Engineer: The target is a YbjN domain-containing protein from Myxococcota.

Target sequence: MRRRGASFPADPGQGTLAHEHPTMSSSVETVEMMLLRSEAAHDLLAHGTWVVELDNARRSKIVVKVDDPIVLFSVPLGVMREDLEDREGLFRALLEFNFDLMHAAYSLHGQRVMLSGALETENLDENEFRAVMDDIAMALDQHLDTLTRWQLGAAAATPEA

Starting minibinder: NNELDREVFLLIIIRDPKKDKVLEVLEVSKLKDVKKTEEYYRKKYGKDIEVYVYGDEDGPIKQ

The two are predicted to dock like this:
Amino acid sequence: MRRRGASFPADPGQGTLAHEHPTMSSSVETVEMMLLRSEAAHDLLAHGTWVVELDNARRSKIVVKVDDPIVLFSVPLGVMREDLEDREGLFRALLEFNFDLMHAAYSLHGQRVMLSGALETENLDENEFRAVMDDIAMALDQHLDTLTRWQLGAAAATPEA
Amino acid sequence: NNELDREVFLLIIIRDPKKDKVLEVLEVSKLKDVKKTEEYYRKKYGKDIEVYVYGDEDGPIKQ
């Protein structure tokens, strides 16, 4: 007998429902694959949202979120308090930092300072995915010490003194 | 001692496990603000929320 006596073996597969995830989307699967291929440590926060550890000296943590048609990479940096001194200096610094970025930017969302980048989920390219993460990683390593000068606060959780 | 006043960079995630939803993504720069932030959001959203804190163990800590 040369074969293992093959008729079709009975498929012992249990948990067929576990092989199918009807809530998964191709964009979310694609981004998760990109995270895995980049070997970036990550934790699932919600469907299509992860915290990701960057490969920089700070081992920075950022949020990656699929919100079709984009994937957003973001990290909040703090809130401009009412007593912020030298607001002009902060804005100048953020603009000067942006000159050195290729794939991400500092921005203001109300009083909140953010660093973020975005890519289209359609035709998402592994090199572009890594480039956004690398840009944010270098920015945080190089700029965060300077930004502490303005002592940005937590958002709604920081009461007025 | 100034350990609670030491500058850090922490990401705080507030999550609703019942809805599988991130409610808040926050930043704090001092360790003392972590507990205050958690207490505030447990009061706002209820005791059953999940709170995760992500720090940079090897990252610069400013004093």
């Amino acid at each position: 007998m040369r074969r293992r006596g093959a008729s079709f073996p009975a498929d012992p597969g249990q948990g067929t429902l576990a092989h199918e995830h009807p809530t998964m989307s191709s964009s979310v699967e694609t981004v998760e694959m990109m995270l895995l291929r980049s070997e970036a440590a990550h934790d699932l926060l919600a469907h299509g949202t992860w915290v990701v550890e960057l490969d920089n000296a700070r081992r920075s943590k950022i949020v990656v979120k699929v919100d079709d048609p984009i994937v957003l990479f973001s990290v909040p940096l703090g809130v401009m308090r009412e007593d912020l001194e030298d607001r002009e200096g902060l804005f100048r610094a953020l603009l000067e930092f942006n000159f050195d970025l290729m794939h991400a930017a500092y921005s203001l969302h109300g009083q909140r300072v953010m660093l973020s980048g975005a890519l289209e989920t359609e035709n998402l390219d592994e090199n572009e995915f890594r480039a956004v993460m690398d840009d944010i990683a270098m920015a945080l390593d190089q700029h965060l010490d300077t930004l502490t000068r303005w002592q940005l606060g937590a958002a709604a959780a920081t009461p007025e003194a | 001692n100034n350990e609670l006043d030491r500058e850090v960079f922490l990401l705080i995630i507030i999550r609703d496990p019942k809805k599988d939803k991130v409610l808040e993504v926050l930043e704090v720069s001092k360790l003392k603000d972590v507990k205050k932030t958690e207490e505030y959001y447990r009061k706002k959203y209820g005791k059953d929320i999940e709170v995760y804190v992500y720090g940079d163990e090897d990252g610069p800590i400013k004093q």

Every structure and binding outcome here is computed, not measured.

Would P60L make the binder better?

Analyst: Probably not; it looks about the same. The binder's loop proline has no lasting contact with the target. Leucine reaches the target's K61, and the binder's D58 gains a hydrogen bond to that lysine through the backbone. Neither brings a predicted advantage, so the starting design remains the incumbent.

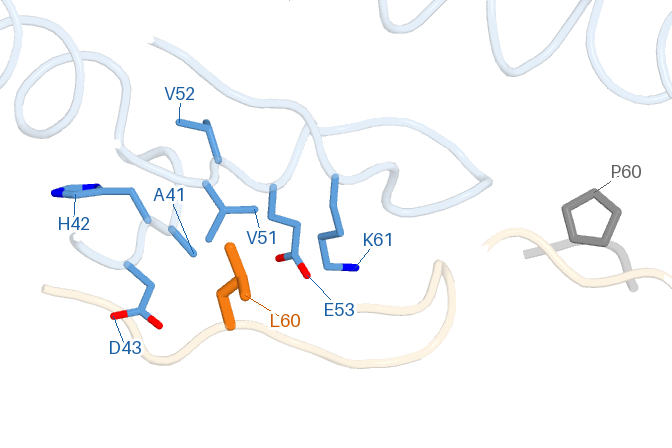
P60L near the target's V51, E53 and K61, with the old binder laid onto the new pose; in close-ups the old side chain is gray, the new one orange and the target's residues blue. These views use one predicted model apiece and draw its polar contacts as dashes; the text follows the consensus of the predictions, so the two can differ.

Engineer: Does D56W improve complementarity with the target?

Analyst: No, predicted binding is far worse. The binder's D56 sits in a loop against the target's R58, and with tryptophan there is no reliable placement of the binder. A bulky ring may be hard to accommodate where a small acid lay beside a positive charge. D56 stays.

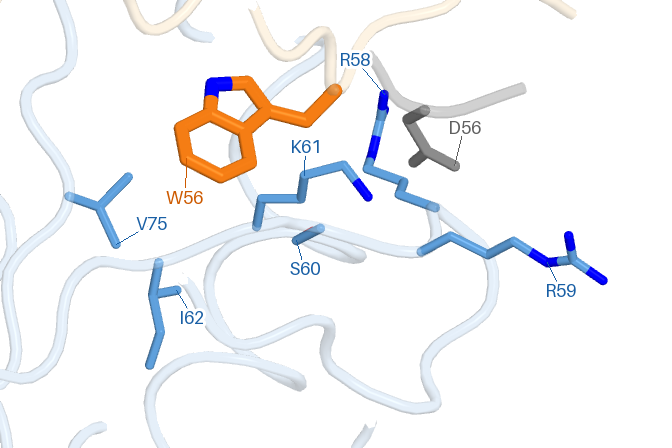
D56W with the target's R58, S60 and K61.

Engineer: Could E7N+D33E cost the binder some of its grip?

Analyst: No, the predicted grip tightens, and this candidate becomes the incumbent. In a binder loop, E7 grazes the target's T148, while asparagine makes no consistent contact. In the binder's helix, the longer glutamate at 33 just reaches the target's A154, which aspartate does not. Such faint contacts don't explain the gain, and neither change can take the credit alone.

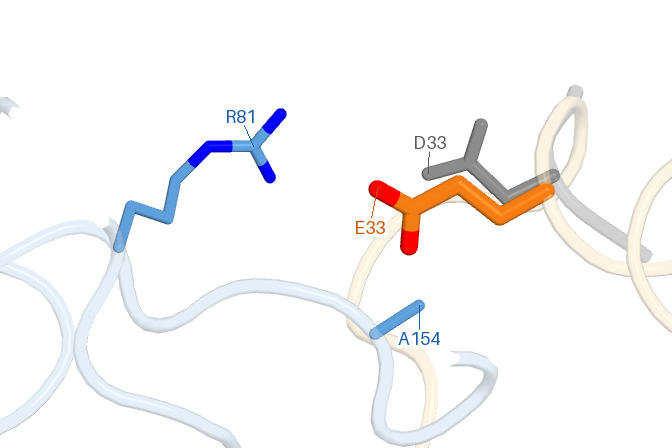
D33E with the target's R81 and A154.

Engineer: Does the Y41H variant outperform the incumbent?

Analyst: No, it is predicted to underperform. The binder's Y41, in the helix, rests against the target's A156, and histidine loses that contact. The smaller, more polar ring probably covers alanine's methyl group less well. We keep tyrosine.

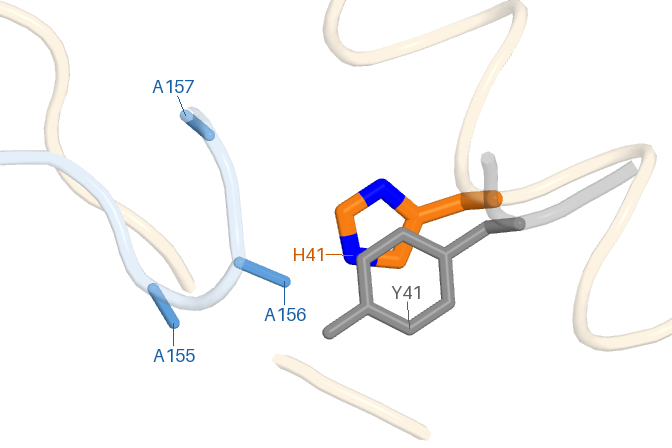
Y41H with the target's A155, A156 and A157.

Engineer: Would S29W make the binder better?

Analyst: Probably, yes, and it is the new incumbent. Serine in this binder loop only brushes the target's L152. Tryptophan lies against the target's L77, L144 and T148 and hydrogen-bonds to the backbone of L77, while the binder's N7 now meets T148. The indole seems well suited here: its broad face can cover a largely nonpolar patch between a target strand and helix, and its NH can donate a hydrogen bond.

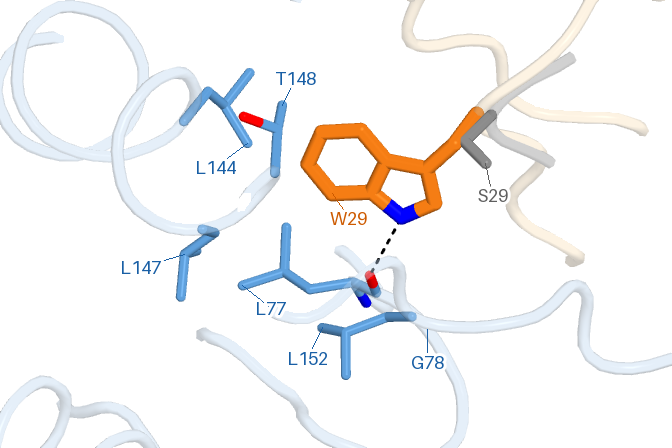
S29W with the target's L77, L144, T148 and L152.

Engineer: Does L11K+D20A give a better fit to the target?

Analyst: No, predicted binding worsens greatly, and both changes are dropped. L11, on the binder's first strand, nestles against the target's K61, I62 and P76. D20, on its second, touches the target's A46 and hydrogen-bonds to the backbone of H47. The candidate has no dependable bound arrangement. Lysine brings a positive charge near the target's K61, and alanine has no side-chain hydrogen bond to offer, so either could be responsible.

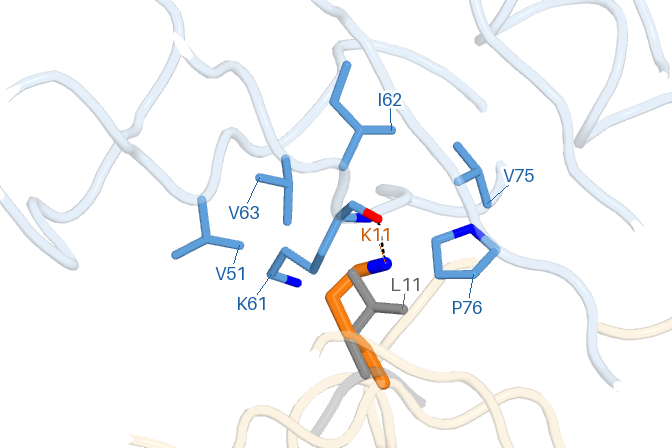
L11K with the target's K61, I62 and P76.

Engineer: Could E27A weaken the binder's hold?

Analyst: No, the hold is predicted to strengthen, making this the incumbent. E27, on the binder's second strand, lies along the target's P76, L77 and G78, hydrogen-bonds to the G78 backbone and forms a salt bridge with R112. Alanine keeps only the packing against P76 and L77. The binder repositions, and its V25 also loses a backbone hydrogen bond to R112.

The lost bonds don't account for an improvement. One possibility is that a small side chain lets the strand settle more comfortably and avoids the cost of stripping water from a charge.

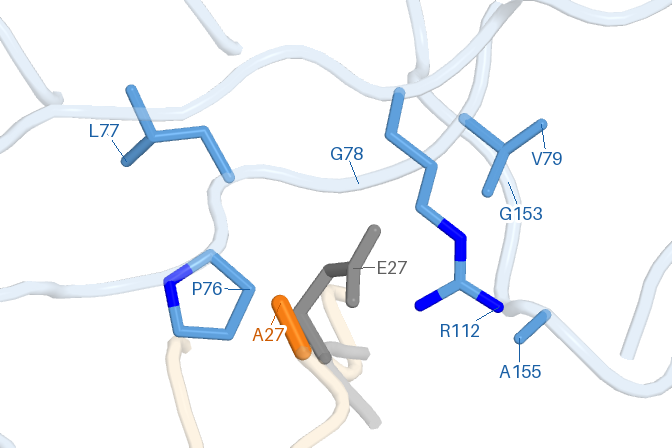
E27A with the target's P76, L77, G78 and R112.

Engineer: Does L26Q beat the incumbent at binding?

Analyst: No, they are predicted to perform alike. At this second-strand position, leucine and glutamine both lean on the target's A155. The binder moves, bringing its V22 against the target's T49. The A155 contact apparently tolerates a polar side chain of similar size, but L26 stays.

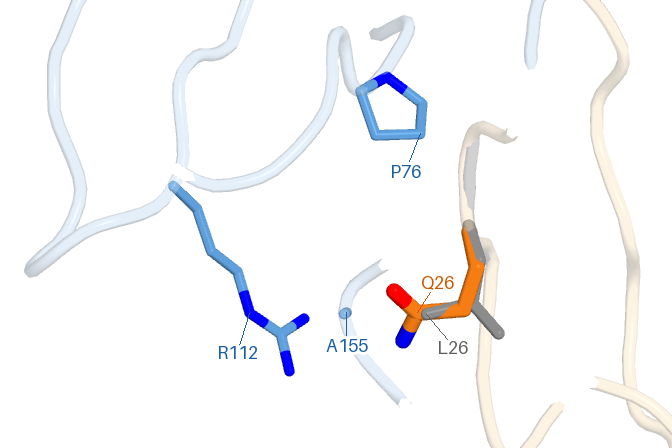
L26Q with the target's P76, R112 and A155.

Engineer: Would A27L+I61L be an improvement?

Analyst: Probably not; it looks far worse. Leucine at 27 still meets the target's L77 and makes a backbone-to-backbone hydrogen bond with P76. Binder loop residue 61 leaves the target's L144 for a different surface, including A41, V51 and E53.

As the binder rearranges, its F9 trades the target's V75 and L77 for R58 and T148, and its L11 trades P76 for I62. The new contacts seem a poor substitute for the old hydrophobic ones. Either change could cause the move, and neither is kept.

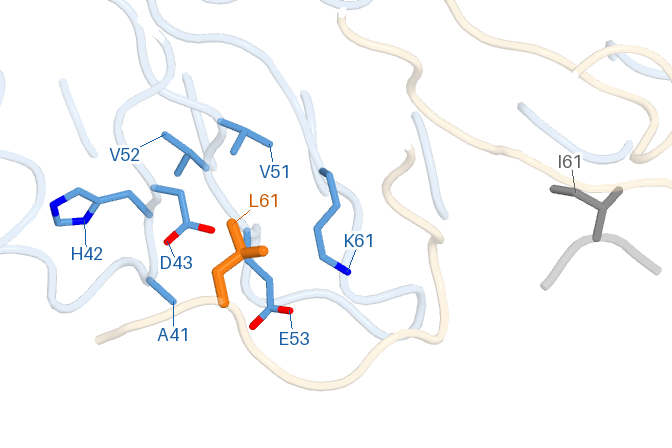
I61L with the target's A41, V51, E53 and K61, the old binder laid onto the new pose.

Engineer: Does L11H+D20E improve complementarity?

Analyst: No, modelled binding worsens, and the binder sits differently. Histidine at 11 keeps the target's P76 and hydrogen-bonds to its backbone, but loses leucine's contact with the target's K61. Glutamate at 20 only skims the target's A46 and gives up the bond to H47. Leucine's nonpolar surface or aspartate's shorter reach may matter, but both candidates that alter these positions alter them together. L11 and D20 stay.

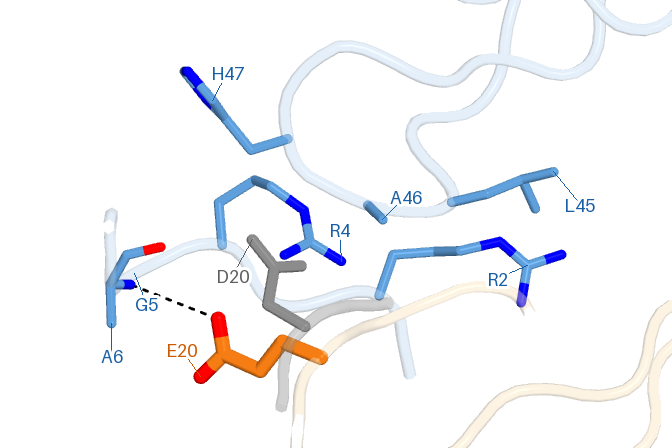
D20E with the target's L45, A46 and H47.

Engineer: Could E3D+W29V loosen the grip?

Analyst: Yes, the predicted grip loosens greatly, so neither is kept. Binder loop position 3 has no sustained target contact as either acid. W29 spans the target's L77, L144, L147, T148 and L152 and bonds to the L77 backbone, whereas valine merely grazes L77 and L152.

The binder resettles, with its Y41, G55 and D56 meeting the target's A156, K61 and R58 respectively. Losing the large ring is the likelier cause, given the earlier S29W result, although this pair doesn't isolate it.

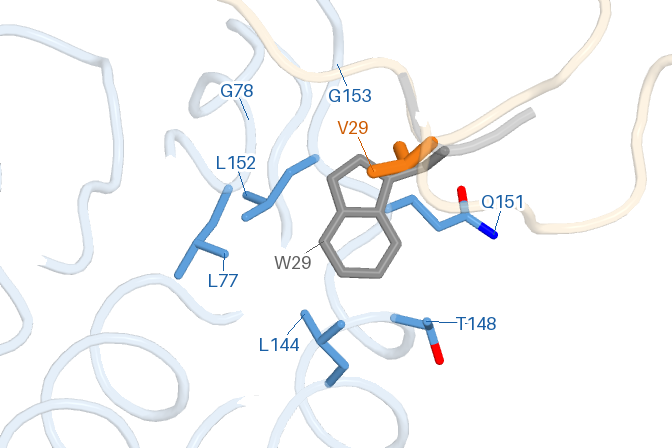
W29V with the target's L77, L144, T148 and L152.

Engineer: Does the F9L variant outperform the incumbent?

Analyst: No, it falls short in the predictions. From a binder loop, F9 bridges the target's V75, L77 and L144, while leucine reaches only L144. The binder moves and gains contacts from its V28, G55 and D56 to the target's A154, K61 and R58, without making up the loss. Hydrophobicity alone seems insufficient without the ring's reach. F9 stays.

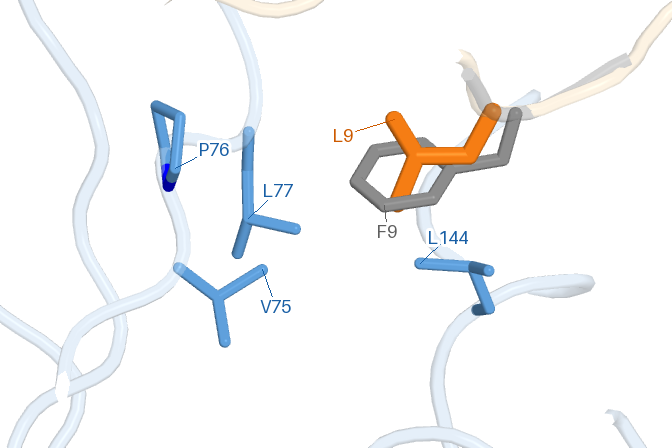
F9L with the target's V75, L77 and L144.

Engineer: Would P17V help the binder?

Analyst: Probably not; it looks essentially unchanged. Neither proline nor valine in this binder loop engages the target consistently. The binder's placement alters, but valine's extra backbone freedom brings no predicted benefit. The incumbent stands.

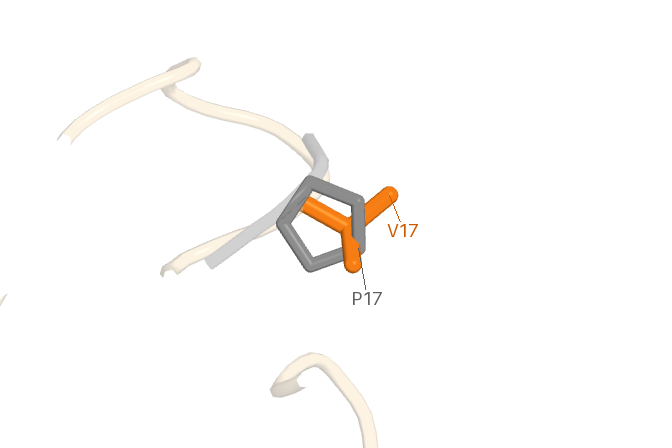
P17V, with no target residue close enough to be drawn.

Engineer: Does N7E improve the fit at the interface?

Analyst: No, predicted binding is about the same. This restores the original loop residue, and both versions only brush the target's T148. With the binder repositioned, its G55 makes a backbone hydrogen bond to the target's K61, and its D56 forms a salt bridge with R58, to no net effect. N7 stays, though it seems dispensable in this background.

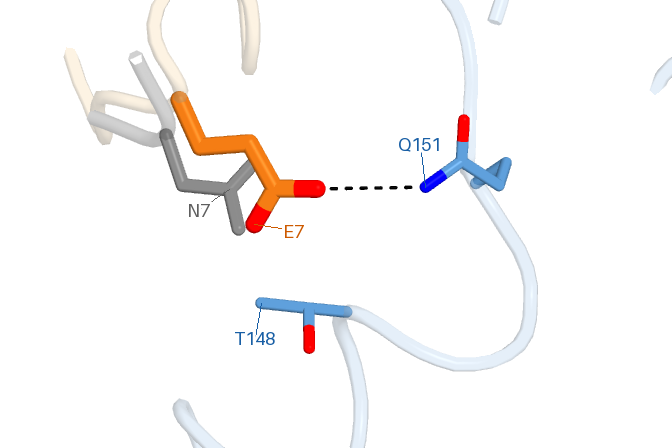
N7E with the target's T148 and Q151.

Engineer: Could Y40F+Y54W cost the binder some grip?

Analyst: Yes, the grip is expected to weaken, and the binder moves. In its helix, residue 40 swaps the target's A156 for P159. On its third strand, tryptophan at 54 still lies against the target's V51 and K61 but loses tyrosine's hydrogen bond to D43. Each change removes a hydroxyl; the lost bond is a plausible cause, but their effects can't be separated. Both tyrosines stay.

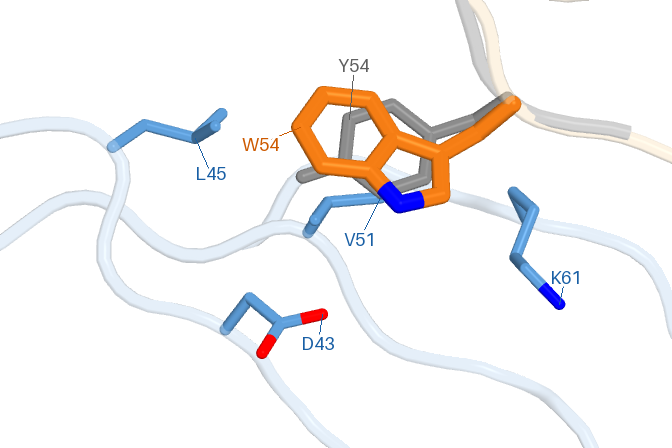
Y54W with the target's D43, V51 and K61.

Engineer: Does E24D bind better than the incumbent?

Analyst: No, the two are predicted to be about level. On the binder's second strand, glutamate makes only glancing contact with the target's R112, while aspartate forms a salt bridge with it. That pairing may do little more than replace interactions with water. E24 stays.

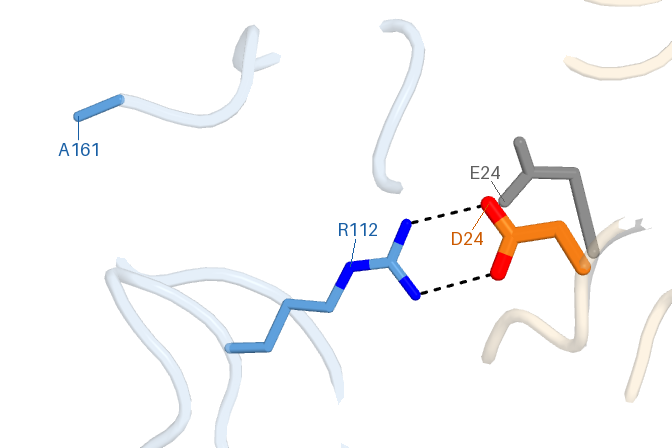
E24D with the target's R112 and A161.

Engineer: Which design is best overall?

Analyst: The one carrying E7N+E27A+S29W+D33E. It is predicted to bind far better than the start, with a confidently modelled interface.

Final sequence: NNELDRNVFLLIIIRDPKKDKVLEVLAVWKLKEVKKTEEYYRKKYGKDIEVYVYGDEDGPIKQ

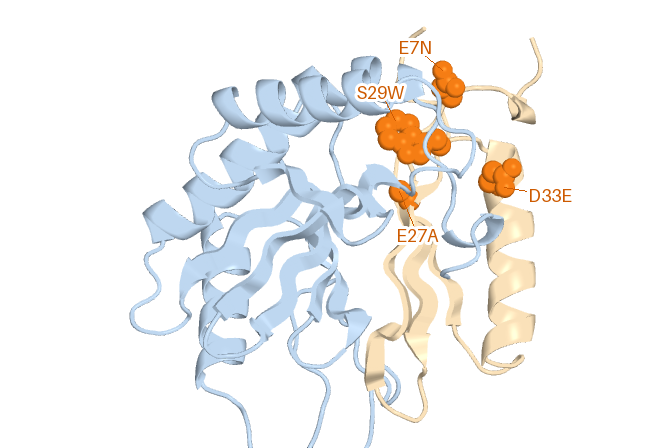
The whole final complex, with the target pale blue, the binder pale orange and the side chains that differ from the start as orange spheres.

Engineer: What does this target want from a binder?

Analyst: The predictions favor large aromatic side chains over the target's hydrophobic patch around L77 and L144. The binder's F9 extends that coverage to V75, and W29 extends it to L147, T148 and L152 while bonding to the L77 backbone. Nearby, the binder's I61 also meets L144. At binder position 27, against the target's P76 and L77, small alanine is favored over glutamate. In the binder's helix, tyrosine is favored over histidine at 41.

On less direct evidence, from paired changes, they favor keeping the binder's nonpolar L11 against the target's K61 and P76, its short D20 bonding to the H47 backbone, its Y54 hydroxyl at D43, and its Y40 on A156. The binder's I13, R15 and V22 also engage the target's L45, and V25 meets V63 and P76, though these are untested.

They argue against smaller side chains at binder positions 9 and 29, tryptophan at 56, and leucines at 27 and 61 together. Added salt bridges to the target's R58 or R112 bring no predicted gain, so covering the hydrophobic patch looks more valuable than pairing charges.